The binder, a nanobody, covers a largely helical surface of a nucleoside triphosphate pyrophosphatase from Planctomycetota, where hydrophobic side chains lie among polar and charged ones.

Target sequence: MRTLWLASSSPRRRLLMENSGFQPRCVSSDLDDDLLRINDENVLATCAARAWFKAESVHDQLLSRADSDTGDDPGILVAADTLCELDGSPVGKPATKNDAEFMIRSMIARAHRTVTGVAILDRSSMERSIWCDVARVELGALSEDALHAYLESGEWRGKSGGYNLGDRINAGWPVSCHGDPATVMGLPMKRLAPALKLFMKEGASS

Starting nanobody: QVQLQESGGGLVQPGGSLRLSCAASGTTSKFFAMGWYRQAPGKERELVASIFAGIIINYAESVEGRFTISRDNVKNTLYLQMNSLKPEDTAMYYCRDLESGSWGQGTQVTVSS

Predicted complex (target, then binder):
Amino acid sequence: MRTLWLASSSPRRRLLMENSGFQPRCVSSDLDDDLLRINDENVLATCAARAWFKAESVHDQLLSRADSDTGDDPGILVAADTLCELDGSPVGKPATKNDAEFMIRSMIARAHRTVTGVAILDRSSMERSIWCDVARVELGALSEDALHAYLESGEWRGKSGGYNLGDRINAGWPVSCHGDPATVMGLPMKRLAPALKLFMKEGASS
Amino acid sequence: QVQLQESGGGLVQPGGSLRLSCAASGTTSKFFAMGWYRQAPGKERELVASIFAGIIINYAESVEGRFTISRDNVKNTLYLQMNSLKPEDTAMYYCRDLESGSWGQGTQVTVSS
Repeated sequence: MRTLWLASSSPRRRLLMENSGFQPRCVSSDLDDDLLRINDENVLATCAARAWFKAESVHDQLLSRADSDTGDDPGILVAADTLCELDGSPVGKPATKNDAEFMIRSMIARAHRTVTGVAILDRSSMERSIWCDVARVELGALSEDALHAYLESGEWRGKSGGYNLGDRINAGWPVSCHGDPATVMGLPMKRLAPALKLFMKEGASS
Repeated sequence: QVQLQESGGGLVQPGGSLRLSCAASGTTSKFFAMGWYRQAPGKERELVASIFAGIIINYAESVEGRFTISRDNVKNTLYLQMNSLKPEDTAMYYCRDLESGSWGQGTQVTVSS
């Protein structure tokens, strides 16, 4: 069984992999999240590139760590990056409660997208697979009471677009998702799981 | 730390049904990622079912079609409906908050005549 590395400190990404039958060893990337600015003309490519730089950074970390020795097979490494996009542009974080309200009400008016970039690296061959998955998300009507309670909770702070989609789905907000809901949660497991099974079986060739 | 308490276990005949409940106390569990596990005597603890945000659900092959995981968002309670119970389902059943890693104390399910 090849070792599977996950270049993420996200508990939700780890749990998504475990839920699909994988046993990842998690390593946080040392990269500054601001290393690559999002290109408004190519949000998908930027997201995929960020995922790759996280994979490359963790690969370099693992080369220097004594406790990462897995014998002759350094294993498979996965990294990811997730962005929320509205009208072709990445969605920023609100500075105030009024900003958060404006952002949320703007998303009620139209569909937006969750983009998750994925990088898979076979650390023995240095073969790589880099791609994005996109889920289209529609936020249905919220009662004024629900929106007000959310804004007063302060949970909008630090969140692109004023809310985390996974948290709001979990809280019963009227979110509909077209595509893989796991993409919204941080890893596009519908596409990633089959790809990982192939990488994990590499070296079992006759 | 999240405190979890299971209930609903007991003795039941083969083919019978039980409904397990798991309630949270403490300040932080949102039941975003929850699981039911079981441990039979002399065996390792195994995942039975998991649920993410109420919409991403997985089951162990041994229970698929017989068990149903669900949650009540209002009561903040996780359930496991167990139908068509078999003697091999006999185990201590635990709920787990997968984000915090917290475990409940367990509830015994015994399937025997």

Residues are numbered sequentially along each chain, without an antibody numbering scheme. Initially, the binder's CDR1 loop lies against target R12, N170 and M185, CDR2 spans a patch including target L16, N19 and P181, and CDR3 reaches target R12 and L15. All structures and binding effects here are a model's estimates, not measurements. Each round makes swaps in the baseline, the best binder so far.

## Round 1

Should F31M+F32L+F52Q+I55V be considered a gain-of-binding variant?

Result: No, predicted binding falls sharply. The variant has no reliable placement, so its contacts are unknown. Binder F32 lay against target R12 and M185, and binder F52 against target L15, L16 and N19. Shrinking one and making the other polar may weaken that packing, though neither swap is tested alone.

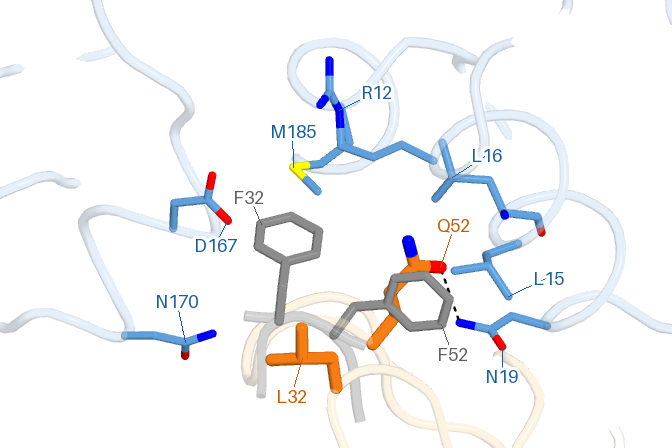
Binder swaps F52Q and F32L near target R12, L15, L16 and M185, with old side chains gray, new ones orange and target residues blue. These views use one predicted model apiece and draw its polar contacts as dashes; only those that persist from model to model count as bonds in the text.

## Round 2

Would K30R+I56M+E99Q be a step backward for this binder?

Result: Yes, modelled binding worsens greatly, leaving no dependable pose. Binder K30 and E99 formed salt bridges with target E155 and R12 respectively, while binder I56 covered target P181, A182 and M185. Removing E99's charge is one plausible cause.

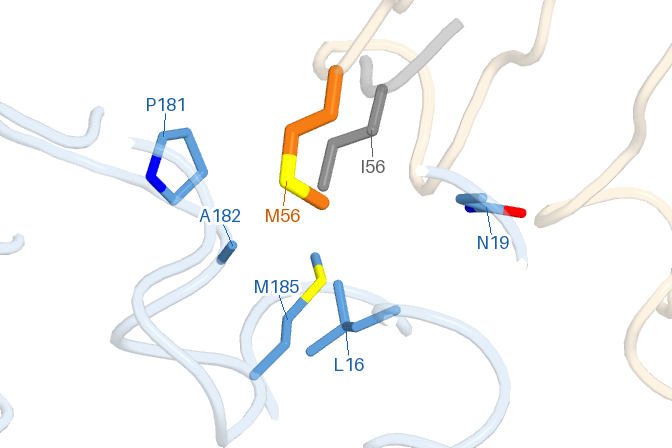
Binder swap I56M near target P181, A182 and M185.

## Round 3

Does F32W+F52I+S100T gain or lose affinity for the target?

Result: It gains predicted affinity and becomes the baseline. In CDR1, W32 keeps target R12, N170 and M185 but gives up G166. In CDR2, I52 keeps target L16 and N19 but releases L15. Binder position 100 makes no lasting contact either way. Tryptophan's broader ring may cover its patch better, but the contacts alone do not explain the gain.

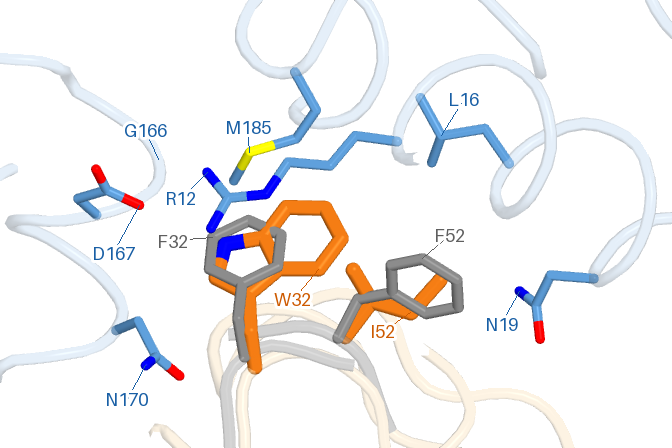
Binder swaps F32W and F52I near target R12, L16, N19, N170 and M185.

## Round 4

Is it true that W32R+S50W+L98A would leave binding unaffected?

Result: No, computed binding drops steeply, and the pose becomes uncertain. Arginine at binder position 32 would put positive charge beside target R12, while a bulky tryptophan replaces binder S50, which hydrogen-bonded to target N19. Either could be disruptive.

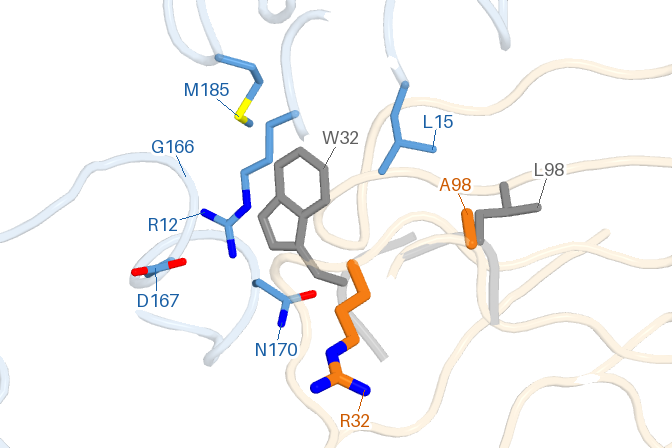
Binder swaps W32R and L98A, overlaid on the earlier pose, near target R12, L15 and M185.

## Round 5

Is N58Y likely to gain or lose affinity?

Result: It is predicted to lose affinity. In CDR2, N58 hydrogen-bonded to target N19, including its backbone, whereas tyrosine only rests against that residue. The small amide apparently supplies polar bonds that ring packing cannot replace.

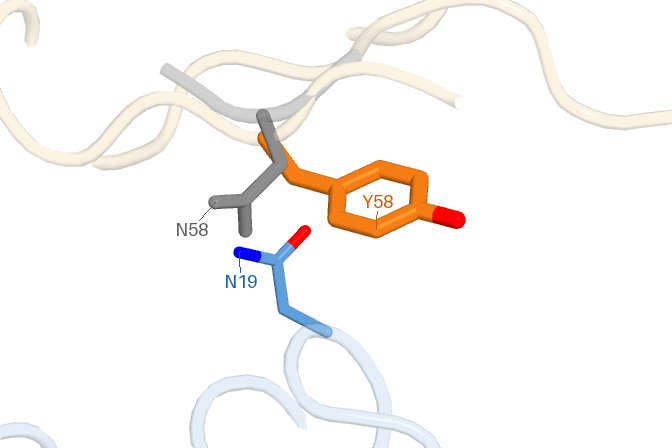
Binder swap N58Y beside target N19.

## Round 6

Should K30N be considered a gain-of-binding variant?

Result: No, predicted binding is about neutral, and the baseline keeps K30. Asparagine preserves this CDR1 position's backbone hydrogen bond to target N170 and removes a positive charge near target R12. That repulsion seems to cost little.

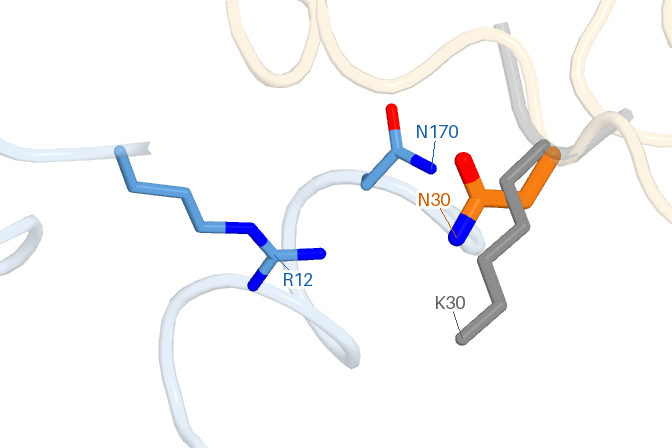
Binder swap K30N near target R12 and N170.

## Round 7

Would I57P be a step backward?

Result: No, it is a predicted step forward and joins the baseline. Binder I57 had no stable contact, and proline only grazes target N19. Its CDR2 neighbours gain more: I52 regains target L15, I56 makes a backbone hydrogen bond to target N19, and N58 settles against that same residue. Proline restricts the backbone and may hold the loop in a suitable shape.

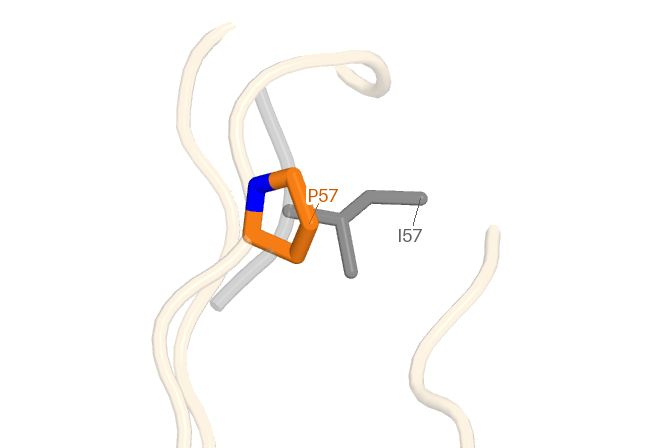
Binder swap I57P, with no target residue close enough to draw.

## Round 8

Does W32N+N58Q+E99Y gain or lose affinity?

Result: It loses much of its modelled affinity and cannot be placed reliably. The binder gives up the ring covering target R12, L15 and M185, loses the charge pairing with target R12, and lengthens the amide bonded to target N19. Their separate costs are unknown.

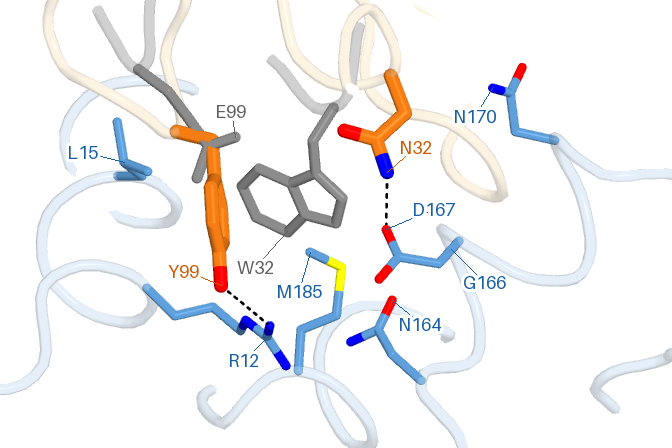
Binder swaps W32N and E99Y near target R12, L15 and M185.

## Round 9

Would I56L+P57A+L98P+E99Y leave binding unaffected?

Result: No, binding is expected to drop heavily, and no clear pose emerges. CDR2 loses its proline and changes shape against target P181 and A182. In CDR3, a new proline may distort the loop, while tyrosine cannot keep the salt bridge to target R12.

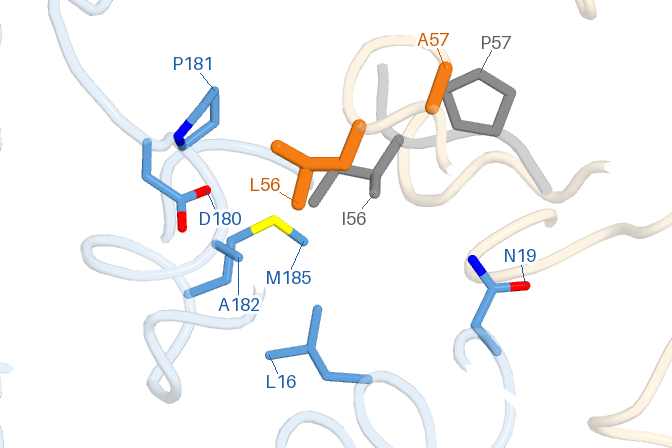
Binder swaps I56L and P57A near target N19, P181 and A182.

## Round 10

Is I52V+P57N+N58D likely to gain or lose affinity?

Result: A large loss is predicted, with no trustworthy pose. Valine may fall short of target L15 and L16, which binder I52 reached. Removing the proline and placing an acid beside target N19 could further unsettle CDR2.

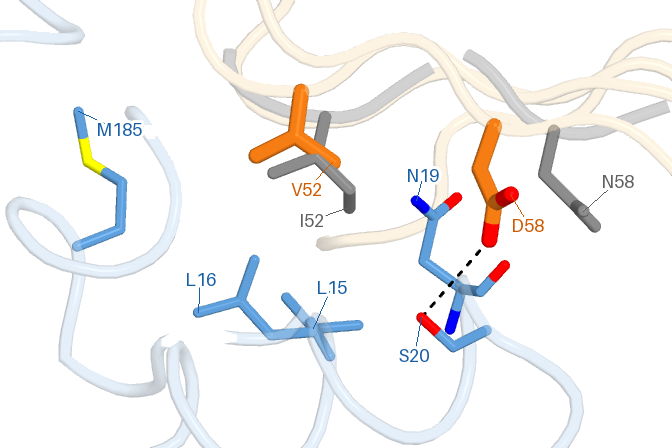
Binder swaps I52V and N58D near target L15, L16 and N19.

## Round 11

Should W32Y+S50T+I55Y+N58D count as a gain-of-binding variant?

Result: No, computed binding is far weaker and the placement is unresolved. Binder position 32 stays aromatic, but S50 and N58, both hydrogen-bond partners of target N19, change together. Tyrosine may also crowd target P181 and M185, where binder I55 sat.

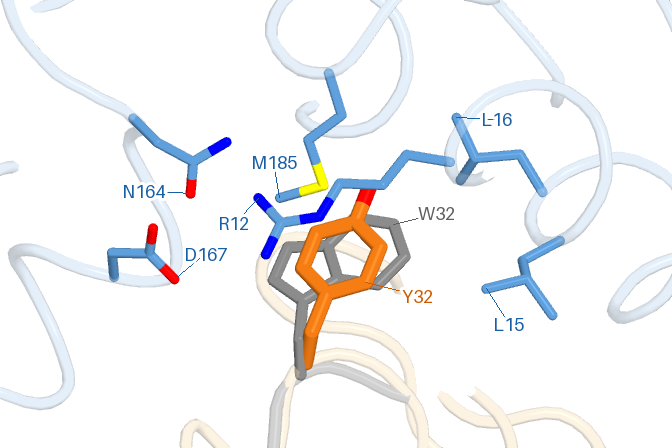
Binder swap W32Y, overlaid on the earlier pose, near target R12, L15 and M185.

## Round 12

Would I56F be a step backward?

Result: Yes, predicted binding worsens greatly. In CDR2, F56 keeps the backbone bond to target N19 and the packing against P181 and A182. It also reaches target M185, which binder I55 loses. The ring may crowd its neighbour, although such modest contact changes hardly explain so large a loss.

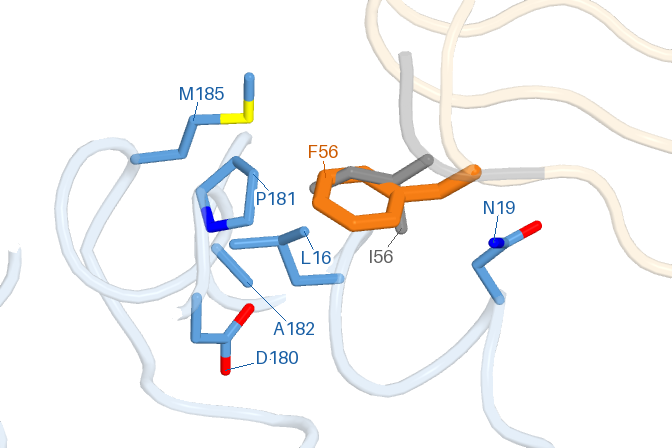
Binder swap I56F near target N19, P181, A182 and M185.

## Round 13

Does W32L+A53S+I55D+L98V gain or lose affinity?

Result: Modelled affinity falls sharply, with no settled pose. Binder W32, A53 and I55 all touched target M185. A smaller side chain, a hydroxyl and a charge, respectively, probably suit this hydrophobic spot poorly.

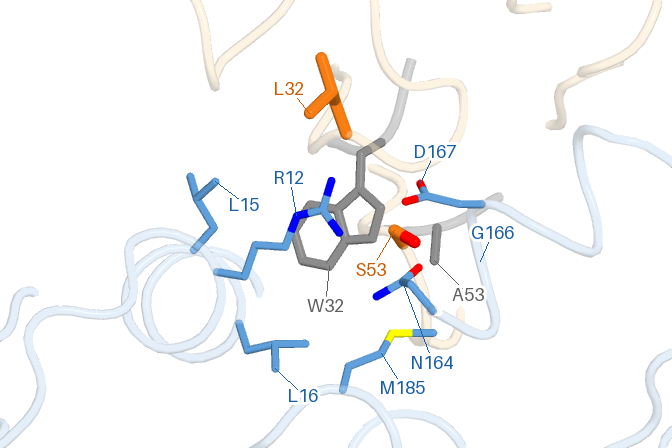
Binder swaps W32L and A53S, overlaid on the earlier pose, near target R12, L15 and M185.

## Round 14

Is it true that T28N+K30N+F31L+I55V would leave binding unaffected?

Result: No, predicted binding rises, and all four swaps enter the baseline. In CDR1, N28 stays out of contact, N30 removes the charge near target R12 and makes a backbone hydrogen bond to target N170, and L31 now brushes that asparagine. In CDR2, V55 trades target P181 and M185 for I169, while binder A53 regains target N170. A closer fit there may explain the gain, but no single swap earns the credit, and K30N alone was neutral earlier.

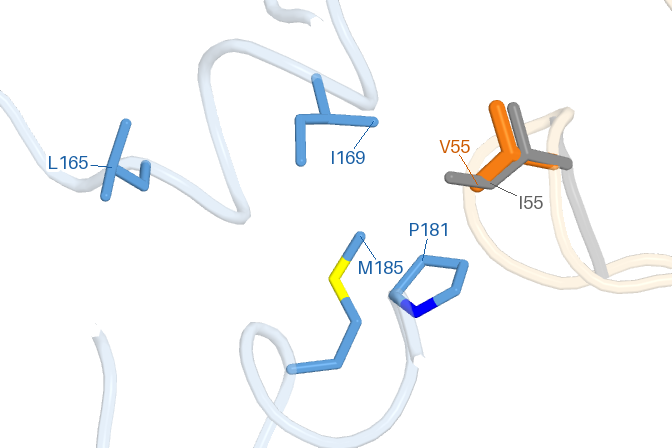
Binder swap I55V near target I169, P181 and M185.

## Round 15

Is L98W likely to gain or lose affinity?

Result: It is expected to lose a great deal. In CDR3, L98 only skimmed target L15, yet tryptophan leaves no credible pose. That light contact does not explain the loss; perhaps the ring lacks room.

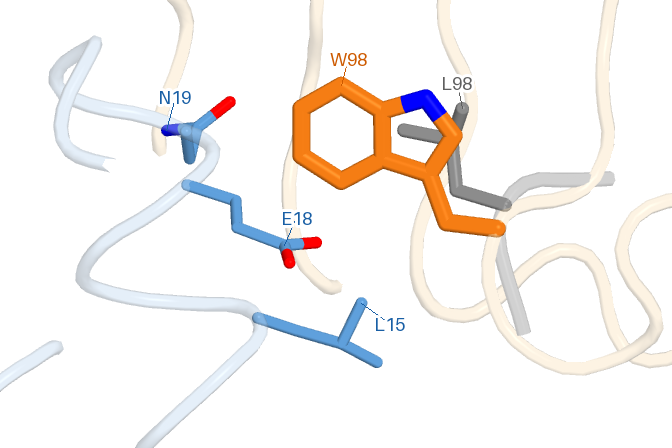
Binder swap L98W near target L15, E18 and N19.

## Round 16

Should N28S+I56L+L98T+G101E be considered a gain-of-binding variant?

Result: No, it loses predicted binding. Binder L56 keeps isoleucine's contacts and adds target M185, binder T98 meets target L15 more fully, and binder positions 28 and 101 remain without stable contacts. These additions leave the decline unexplained.

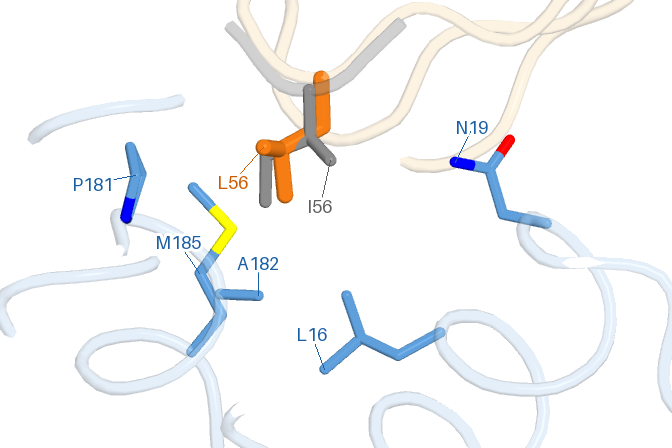
Binder swap I56L near target N19, P181, A182 and M185.

## Round 17

Would W32Q+S50N+I56F+P57A be a step backward?

Result: Yes, computed binding worsens severely, and the pose is uncertain. The binder loses its ring against target R12 and M185, alters a hydrogen-bond partner of target N19, and drops the helpful proline. It also carries I56F, which was costly alone.

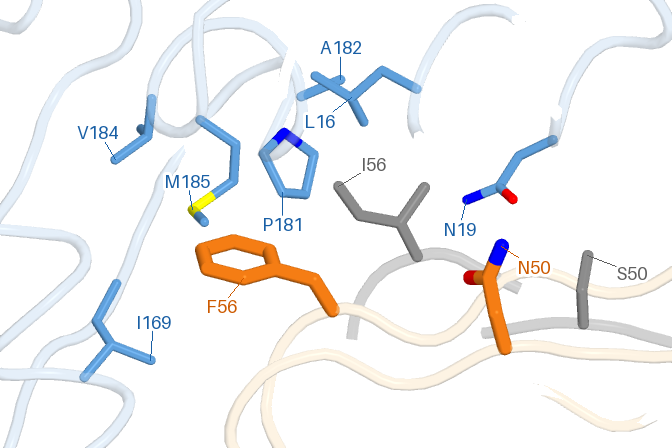
Binder swaps I56F and S50N near target N19, P181 and M185.

## What this target wants

The best design comes from round 14 and is predicted to bind far better than the start. It carries T28N+K30N+F31L+F32W+F52I+I55V+I57P+S100T.

Final sequence: QVQLQESGGGLVQPGGSLRLSCAASGTNSNLWAMGWYRQAPGKERELVASIIAGVIPNYAESVEGRFTISRDNVKNTLYLQMNSLKPEDTAMYYCRDLETGSWGQGTQVTVSS

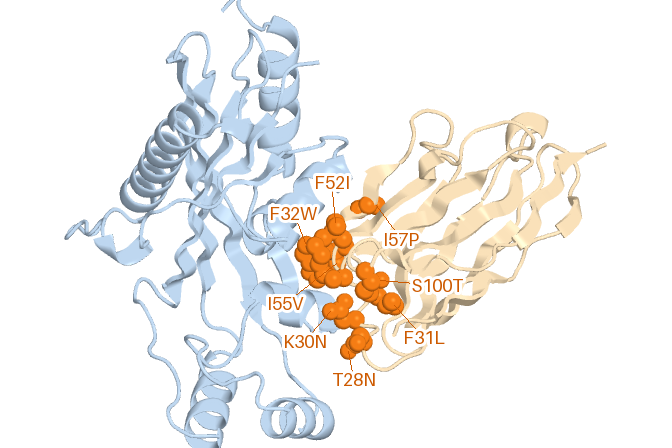
The final complex, with the target pale blue, the binder pale orange and side chains that differ from the start as orange spheres.

The predictions favor a hydrophobic centre, with binder W32 over target R12, L15, N170 and M185. Around it sit aliphatic binder residues: I52 on target L15 and L16, A53 on target M185, V55 on target I169, and I56 on target P181 and A182. Of these positions, only 56 is tested alone.

They also favor hydrogen bonds to the target's asparagines. Target N19 pairs with the binder's small polar S50 and N58 and the I56 backbone, probably helped by binder P57. Target N170 pairs with the binder's N30 backbone and framework R71.

The clearest things to avoid are the aromatic swaps I56F, N58Y and L98W, each of which lowers predicted binding alone. Replacing binder W32 or E99 also fares badly, though always alongside other swaps, and E99 ends up against target L15 without its earlier salt bridge. Added bulk or contact does not by itself improve predicted binding.